Engineer: The target is an ATP-cone domain-containing protein from the Parcubacteria group: MATQVIKKDGSKQPFDAEKIKRAIQGAAQEAGLPEDKASQVATQVSSVVVAQADAQEEIATSEIQSMILAELDKVEPSVSAAWRAYEASKS

The starting nanobody, numbered sequentially along its chain, is: QLQLVESGGGLVQAGGSMRLSCAASGFSSNSPMGWHRQAPGKQRELVAKIDGGITYYDDSVKGRFTISRDNTKNTVYLQMNSLKVEDTAVYYCAAYVVFDLDDDAYWGQGTQVTVSS

Structure prediction before any mutation:
């Protein structure tokens, strides 16, 4: 079961499934999905990602993000596209 | 493209008031937003944050500063009253992206606030 998340700066925080769900819901809303659809996508994708993360005690944020994007590619590609655009814009 | 544009800064006498504005573009109104400030020789510090209608203020500004948000314009305001010389700083608007798992923020260029005695 995942208990820790390792951030890109090396710091750790407790694994927080609700944070992951809110992240996906936020990304879906940013991509223009209506609130009910955004919530549905967040629930569906977060449950898959949390189950995958359970294989590891500690997991990097980059790995969680990769799992989220892979699942969003199947379920709601417009959301994964928006998320990747955000990551590209950070520089 | 994410963009944050601050305005409203300038020179003001101690005891005076000033309102800062931050126009955000590129994301929905759900992003948590806030104001930070950086005084000369000091690290940037959180001043006020608004997330889903819930506000936070640093103890040094409670009762004097008010953060508010116009969701229809995706704009955040900082009303600063009873200004003190120690409030002198560059004020930065920040937008926090809820899906950034590393908790990185987007920052504006900053607006100078100078409080003279």

Analyst: All structures and changes in binding here are computed, not measured.

Engineer: The first step pairs D100->Q with D103->T in the binder's CDR3. What happens?

Analyst: D100 packs against and hydrogen-bonds to target Y86 and forms a salt bridge with target K90, while D103 pairs with target K7 and K19. Predicted affinity falls sharply, so the start remains the current lead. No reliable bound structure emerges. Losing charges beside these lysines may matter, but the two mutations cannot be judged separately.

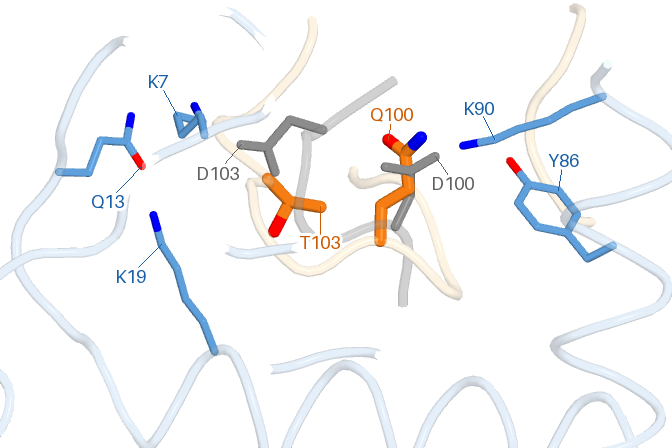
Binder D100->Q and D103->T near target K7, K19, Y86 and K90, with old side chains gray, new ones orange and target residues blue. In every panel, a dashed line is a polar contact in that particular model; the discussion ignores those that don't recur across predictions.

Engineer: What about S31->N in CDR1?

Analyst: S31 has no steady contact with the target, and predicted affinity is about unchanged. The asparagine only grazes target E30, and binder L101 loses contact with target Q65. The position seems peripheral, and the serine stays.

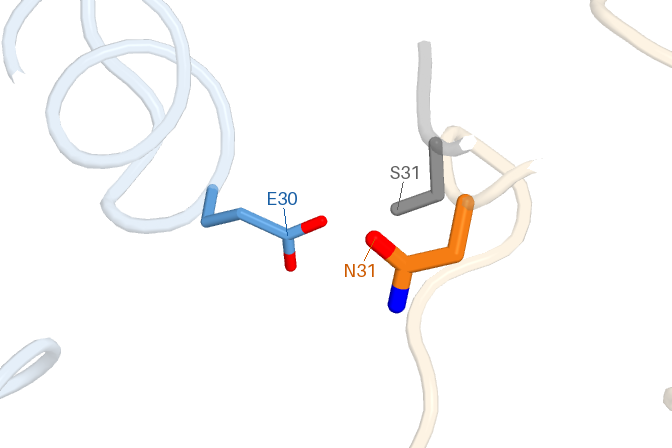
Binder S31->N beside target E30.

Engineer: And V98->K with F99->Y in CDR3?

Analyst: V98 rests on target G26, and F99 nestles among the target's helical residues A23, A27, E30, W83 and Y86. Predicted affinity falls, and neither mutation is kept. The binder's placement is uncertain. Lysine may be repelled by target R22, or the tyrosine hydroxyl may suit this largely nonpolar pocket poorly.

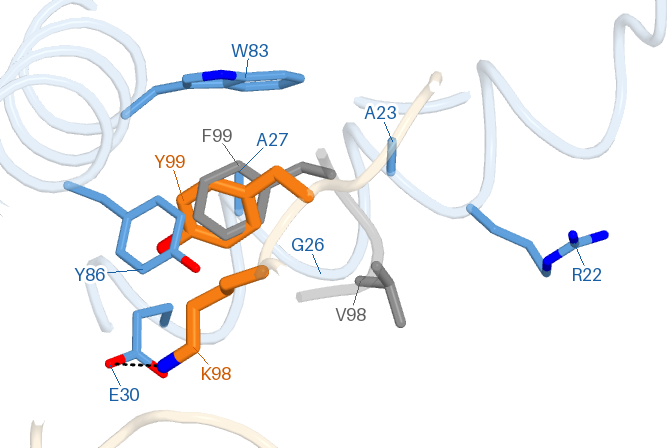
Binder V98->K and F99->Y with target R22, G26, E30, W83 and Y86.

Engineer: How does L101->I fare, in the same loop?

Analyst: L101 packs against target T61, I64 and Q65, and its backbone hydrogen-bonds to target K19. Predicted affinity falls steeply, so leucine stays. There is no dependable pose to inspect, but isoleucine branches closer to the backbone, which suggests that shape matters here beyond hydrophobicity.

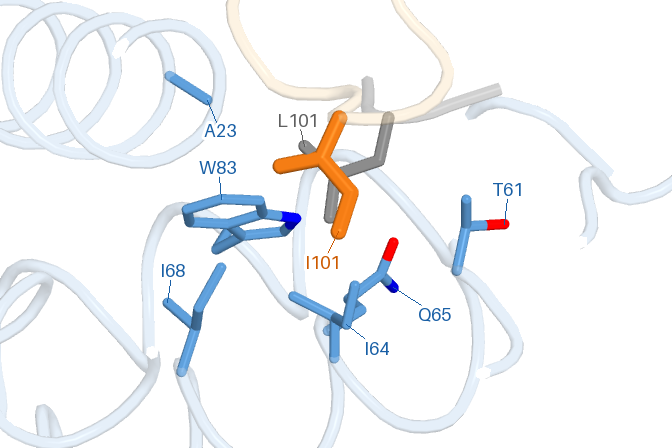
Binder L101->I among target T61, I64, Q65 and W83.

Engineer: What does D103->N do?

Analyst: D103 forms salt bridges with target K7 and K19. Predicted affinity rises sharply, making this the current lead. N103 has no steady target contact. Binder L101 also loses its backbone bond to K19, and binder D104 its bridges to target K8 and K90. These losses don't explain the gain. Possibly, neutralizing one of several crowded aspartates eases repulsion within the loop.

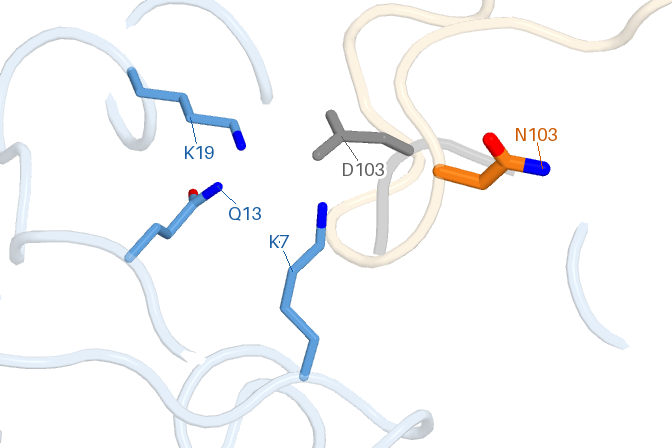
Binder D103->N near target K7, Q13 and K19.

Engineer: With N103 in place, what comes of S28->Y in CDR1 and D102->R in CDR3?

Analyst: S28 hydrogen-bonds to target E30. D102 lies against target K8 and T61, hydrogen-bonding to T61, to the K8 backbone and, through its own backbone, to target K7. There is a large fall in predicted affinity, and both are dropped. The complex is not modelled confidently. A long, positive arginine plausibly disrupts that network, though the tyrosine could contribute.

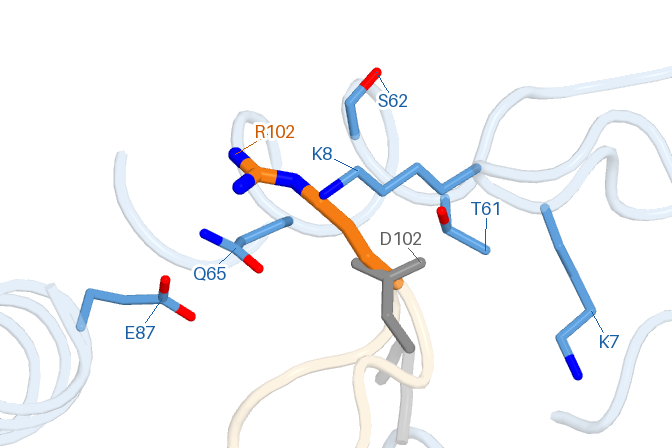
Binder D102->R with target K7, K8 and T61.

Engineer: What about D100->I?

Analyst: D100 still engages target Y86 and K90. Predicted affinity falls a long way, so aspartate stays. No trustworthy pose results, but isoleucine's side chain can supply neither the hydrogen bond nor the salt bridge, which is the likely cost.

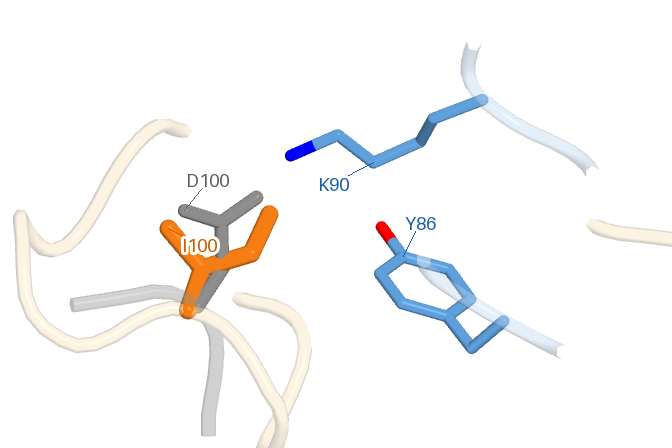
Binder D100->I beside target Y86 and K90.

Engineer: And F99->H together with D102->T?

Analyst: F99 fills the pocket by target W83 and Y86, while D102 bonds to target K7, K8 and T61. Predicted affinity falls heavily, leaving the current lead in place. The binding geometry is unresolved. Histidine may be too polar for the pocket, or threonine unable to reproduce the aspartate's bonds.

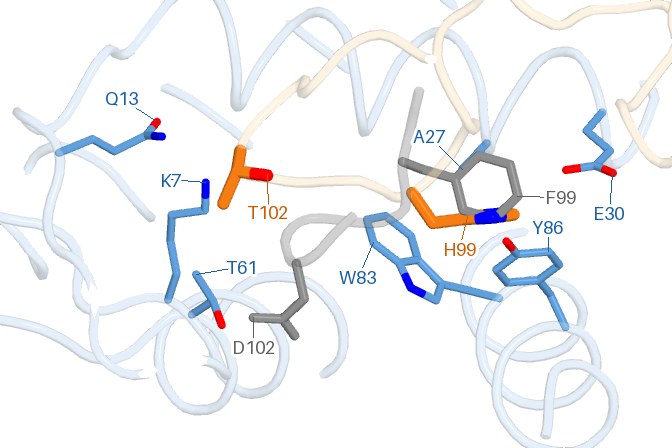
Binder F99->H and D102->T with target K7, T61, W83 and Y86.

Engineer: How about P32->A in CDR1 with V98->D in CDR3?

Analyst: P32 makes no lasting contact, and V98 now leans on target R22. Predicted affinity rises, and both mutations join N103 in the current lead. A32 likewise lacks a steady partner, and D98 packs against R22. Binder N30 gains a hydrogen bond to target E30, while binder F99 and L101 reach target G26 and W83, respectively. An acid may suit the arginine, although no salt bridge appears, or removing proline may let the loops settle.

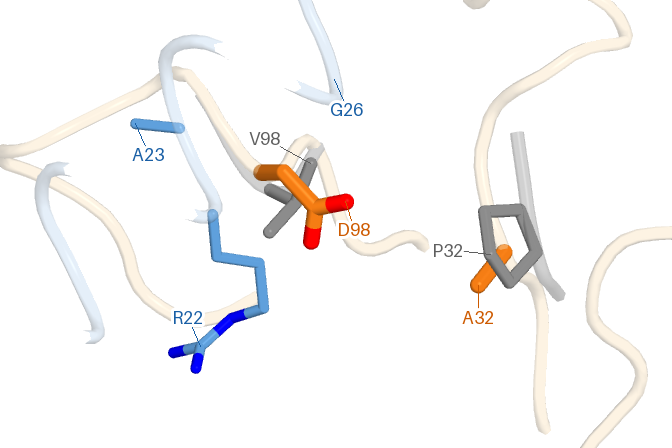
Binder P32->A and V98->D with target R22, A23 and G26.

Engineer: What follows from G26->N in the binder's CDR1 plus F99->K?

Analyst: Binder G26 has no stable contact, whereas F99 touches target A23, G26, A27, E30, W83 and Y86. Predicted affinity falls sharply, and the pair is discarded. N26 finds no partner. K99 forms a salt bridge with E30 but loses target A23 and G26. Binder S28 and N30 release E30, and framework L2 leaves Y86. The new charge pair probably cannot repay the lost packing and bonds, though N26 may share the blame.

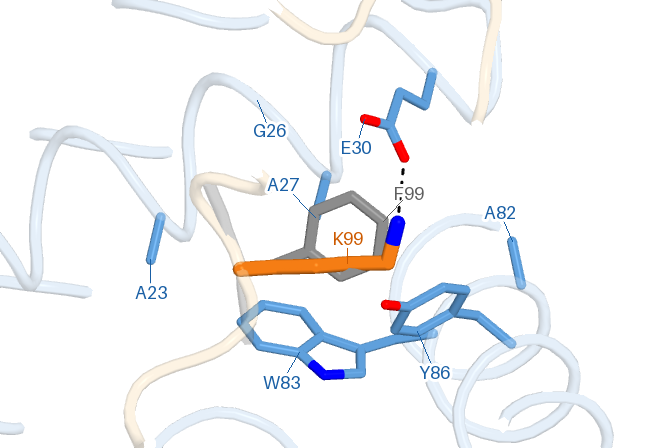
Binder F99->K among target A27, E30, W83 and Y86.

Engineer: And Y106->E in CDR3?

Analyst: Y106 hydrogen-bonds to target Y86. Predicted affinity falls greatly, so tyrosine stays. Glutamate keeps that bond, and binder L2 gains target S89, but binder N30, L101 and D104 lose their links to target E30, W83 and K7, respectively. The ring may support the loop's shape, or another acid may disturb it.

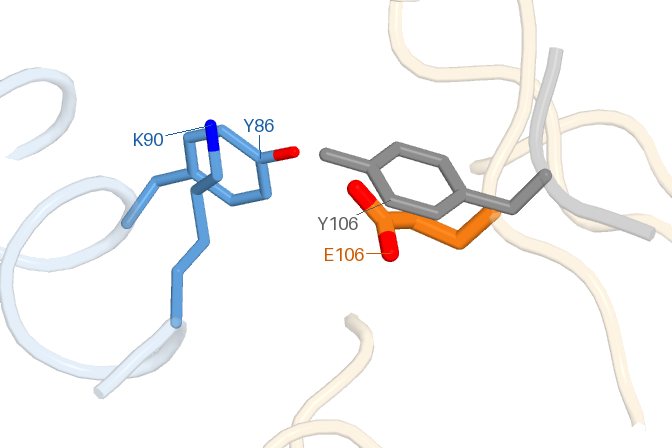
Binder Y106->E near target Y86 and K90.

Engineer: What if L101->I comes with Y106->I?

Analyst: L101 now contacts target T61, I64, Q65 and W83, and Y106 bonds to target Y86. Predicted affinity falls far below the current lead's, with no convincing pose. Since L101->I was costly alone, this step says little about isoleucine at 106.

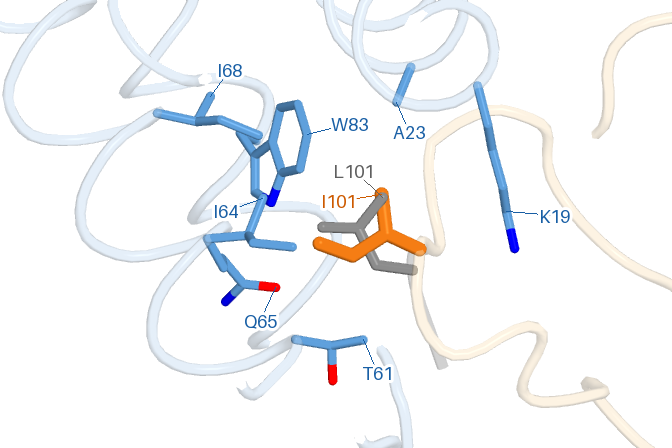
Binder L101->I with target T61, I64, Q65 and W83.

Engineer: How do V97->F and F99->L fare in CDR3?

Analyst: V97 sits against target Y86, which also lines the pocket holding F99. The fall in predicted affinity is large, and neither is carried forward. The new contacts are uncertain. Phenylalanine might crowd Y86, while leucine might underfill the pocket.

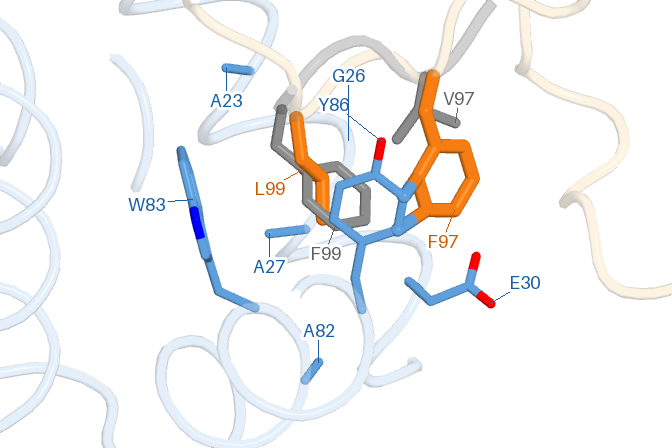
Binder V97->F and F99->L with target A23, A27, W83 and Y86.

Engineer: What about F99->T alone?

Analyst: F99 spans the pocket from target A23 across to W83 and Y86. Predicted affinity falls steeply, so phenylalanine stays. Threonine retains only A23. Binder L101 loses target Q65, while framework Q1 picks up target S91. This step isolates position 99 and suggests that a small, polar side chain leaves too much of the pocket empty.

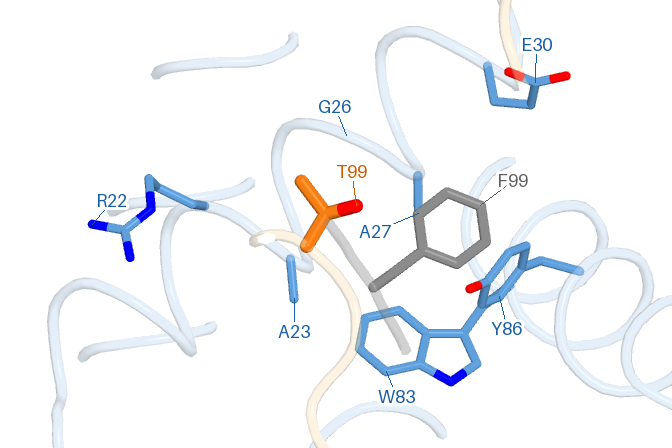
Binder F99->T among target A23, A27, W83 and Y86.

Engineer: And D102->S?

Analyst: D102 holds its hydrogen bonds to target K7, K8 and T61. Predicted affinity falls heavily, and aspartate is retained. The binder cannot be placed reliably, but serine is shorter and uncharged, so it probably fails to sustain that network.

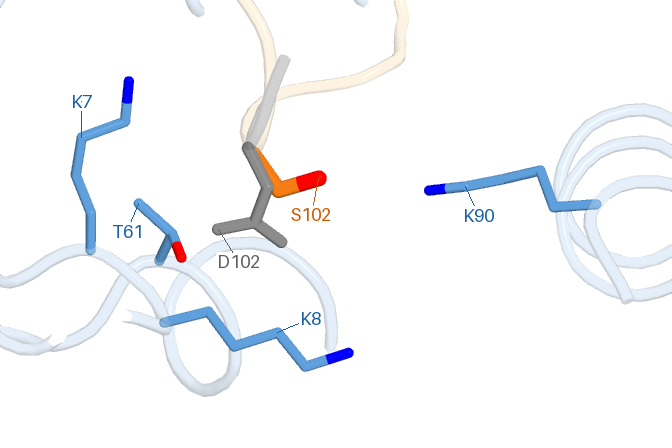
Binder D102->S near target K7, K8 and T61.

Engineer: What happens with D98->S and N103->D?

Analyst: D98 rests against target R22, and N103 only brushes target K7 and K90. Predicted affinity falls sharply, so the current lead stands. S98 skims target R22, A23 and G26, and D103 regains its bridges to target K7 and K19. Binder D104 loses K7, binder L101 loses target W83, and binder D100 nears the like-charged target E87. In CDR1, S28 and S31 gain bonds to target E30 as N30 loses its own. This fits a preference for asparagine at 103, though losing D98 may also count.

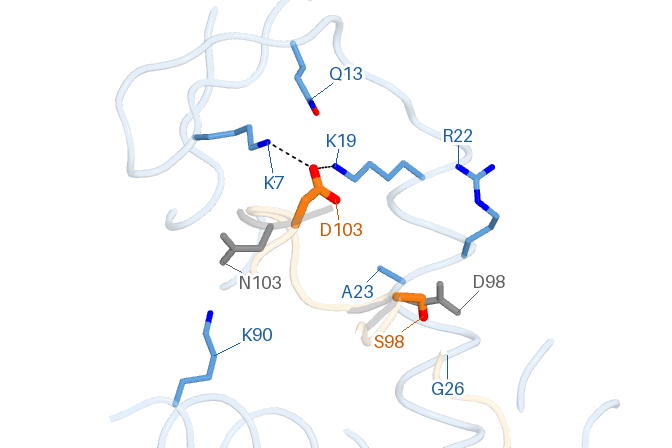
Binder D98->S and N103->D with target K7, K19, R22 and G26.

Engineer: Which design comes out best overall?

Analyst: The one carrying P32->A, V98->D and D103->N. Its predicted affinity is far above the start's, and its interface is modelled with moderate confidence: QLQLVESGGGLVQAGGSMRLSCAASGFSSNSAMGWHRQAPGKQRELVAKIDGGITYYDDSVKGRFTISRDNTKNTVYLQMNSLKVEDTAVYYCAAYVDFDLDNDAYWGQGTQVTVSS

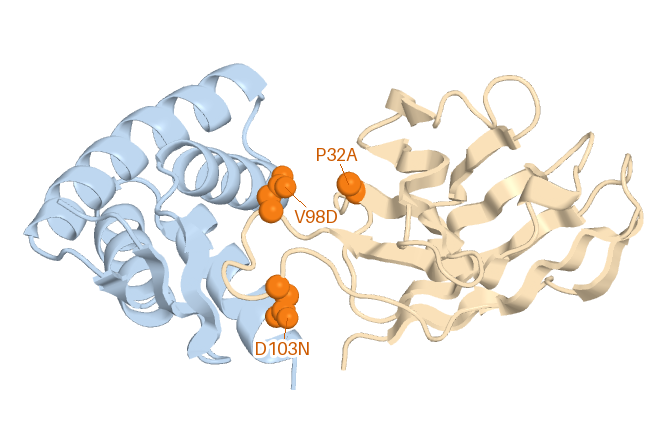
The whole final complex, with the target pale blue, the binder pale orange and side chains that differ from the start as orange spheres.

Engineer: So what does this target want from a binder?

Analyst: The predictions favor a CDR3 that alternates hydrophobic and acidic side chains. Phenylalanine at 99 fills the helical pocket by target A27, W83 and Y86, and leucine at 101 fits against target I64 and W83. Aspartate is favored at 100, facing target Y86 and K90, and at 102, facing target K8 and T61. Binder V97 and Y106 also meet target Y86, binder D104 pairs with target K7 and K19, and polar S28 and N30 in CDR1 bond to target E30. Asparagine is preferred to aspartate at 103, while binder A32 and D98 are supported only as a pair.

The predictions argue against small or polar replacements at 99, isoleucine at 100 or 101, giving up aspartate at 102, and glutamate at 106. They also caution against judging by salt bridges alone, since variants that gain them at 99 or 103 still have much lower predicted affinity.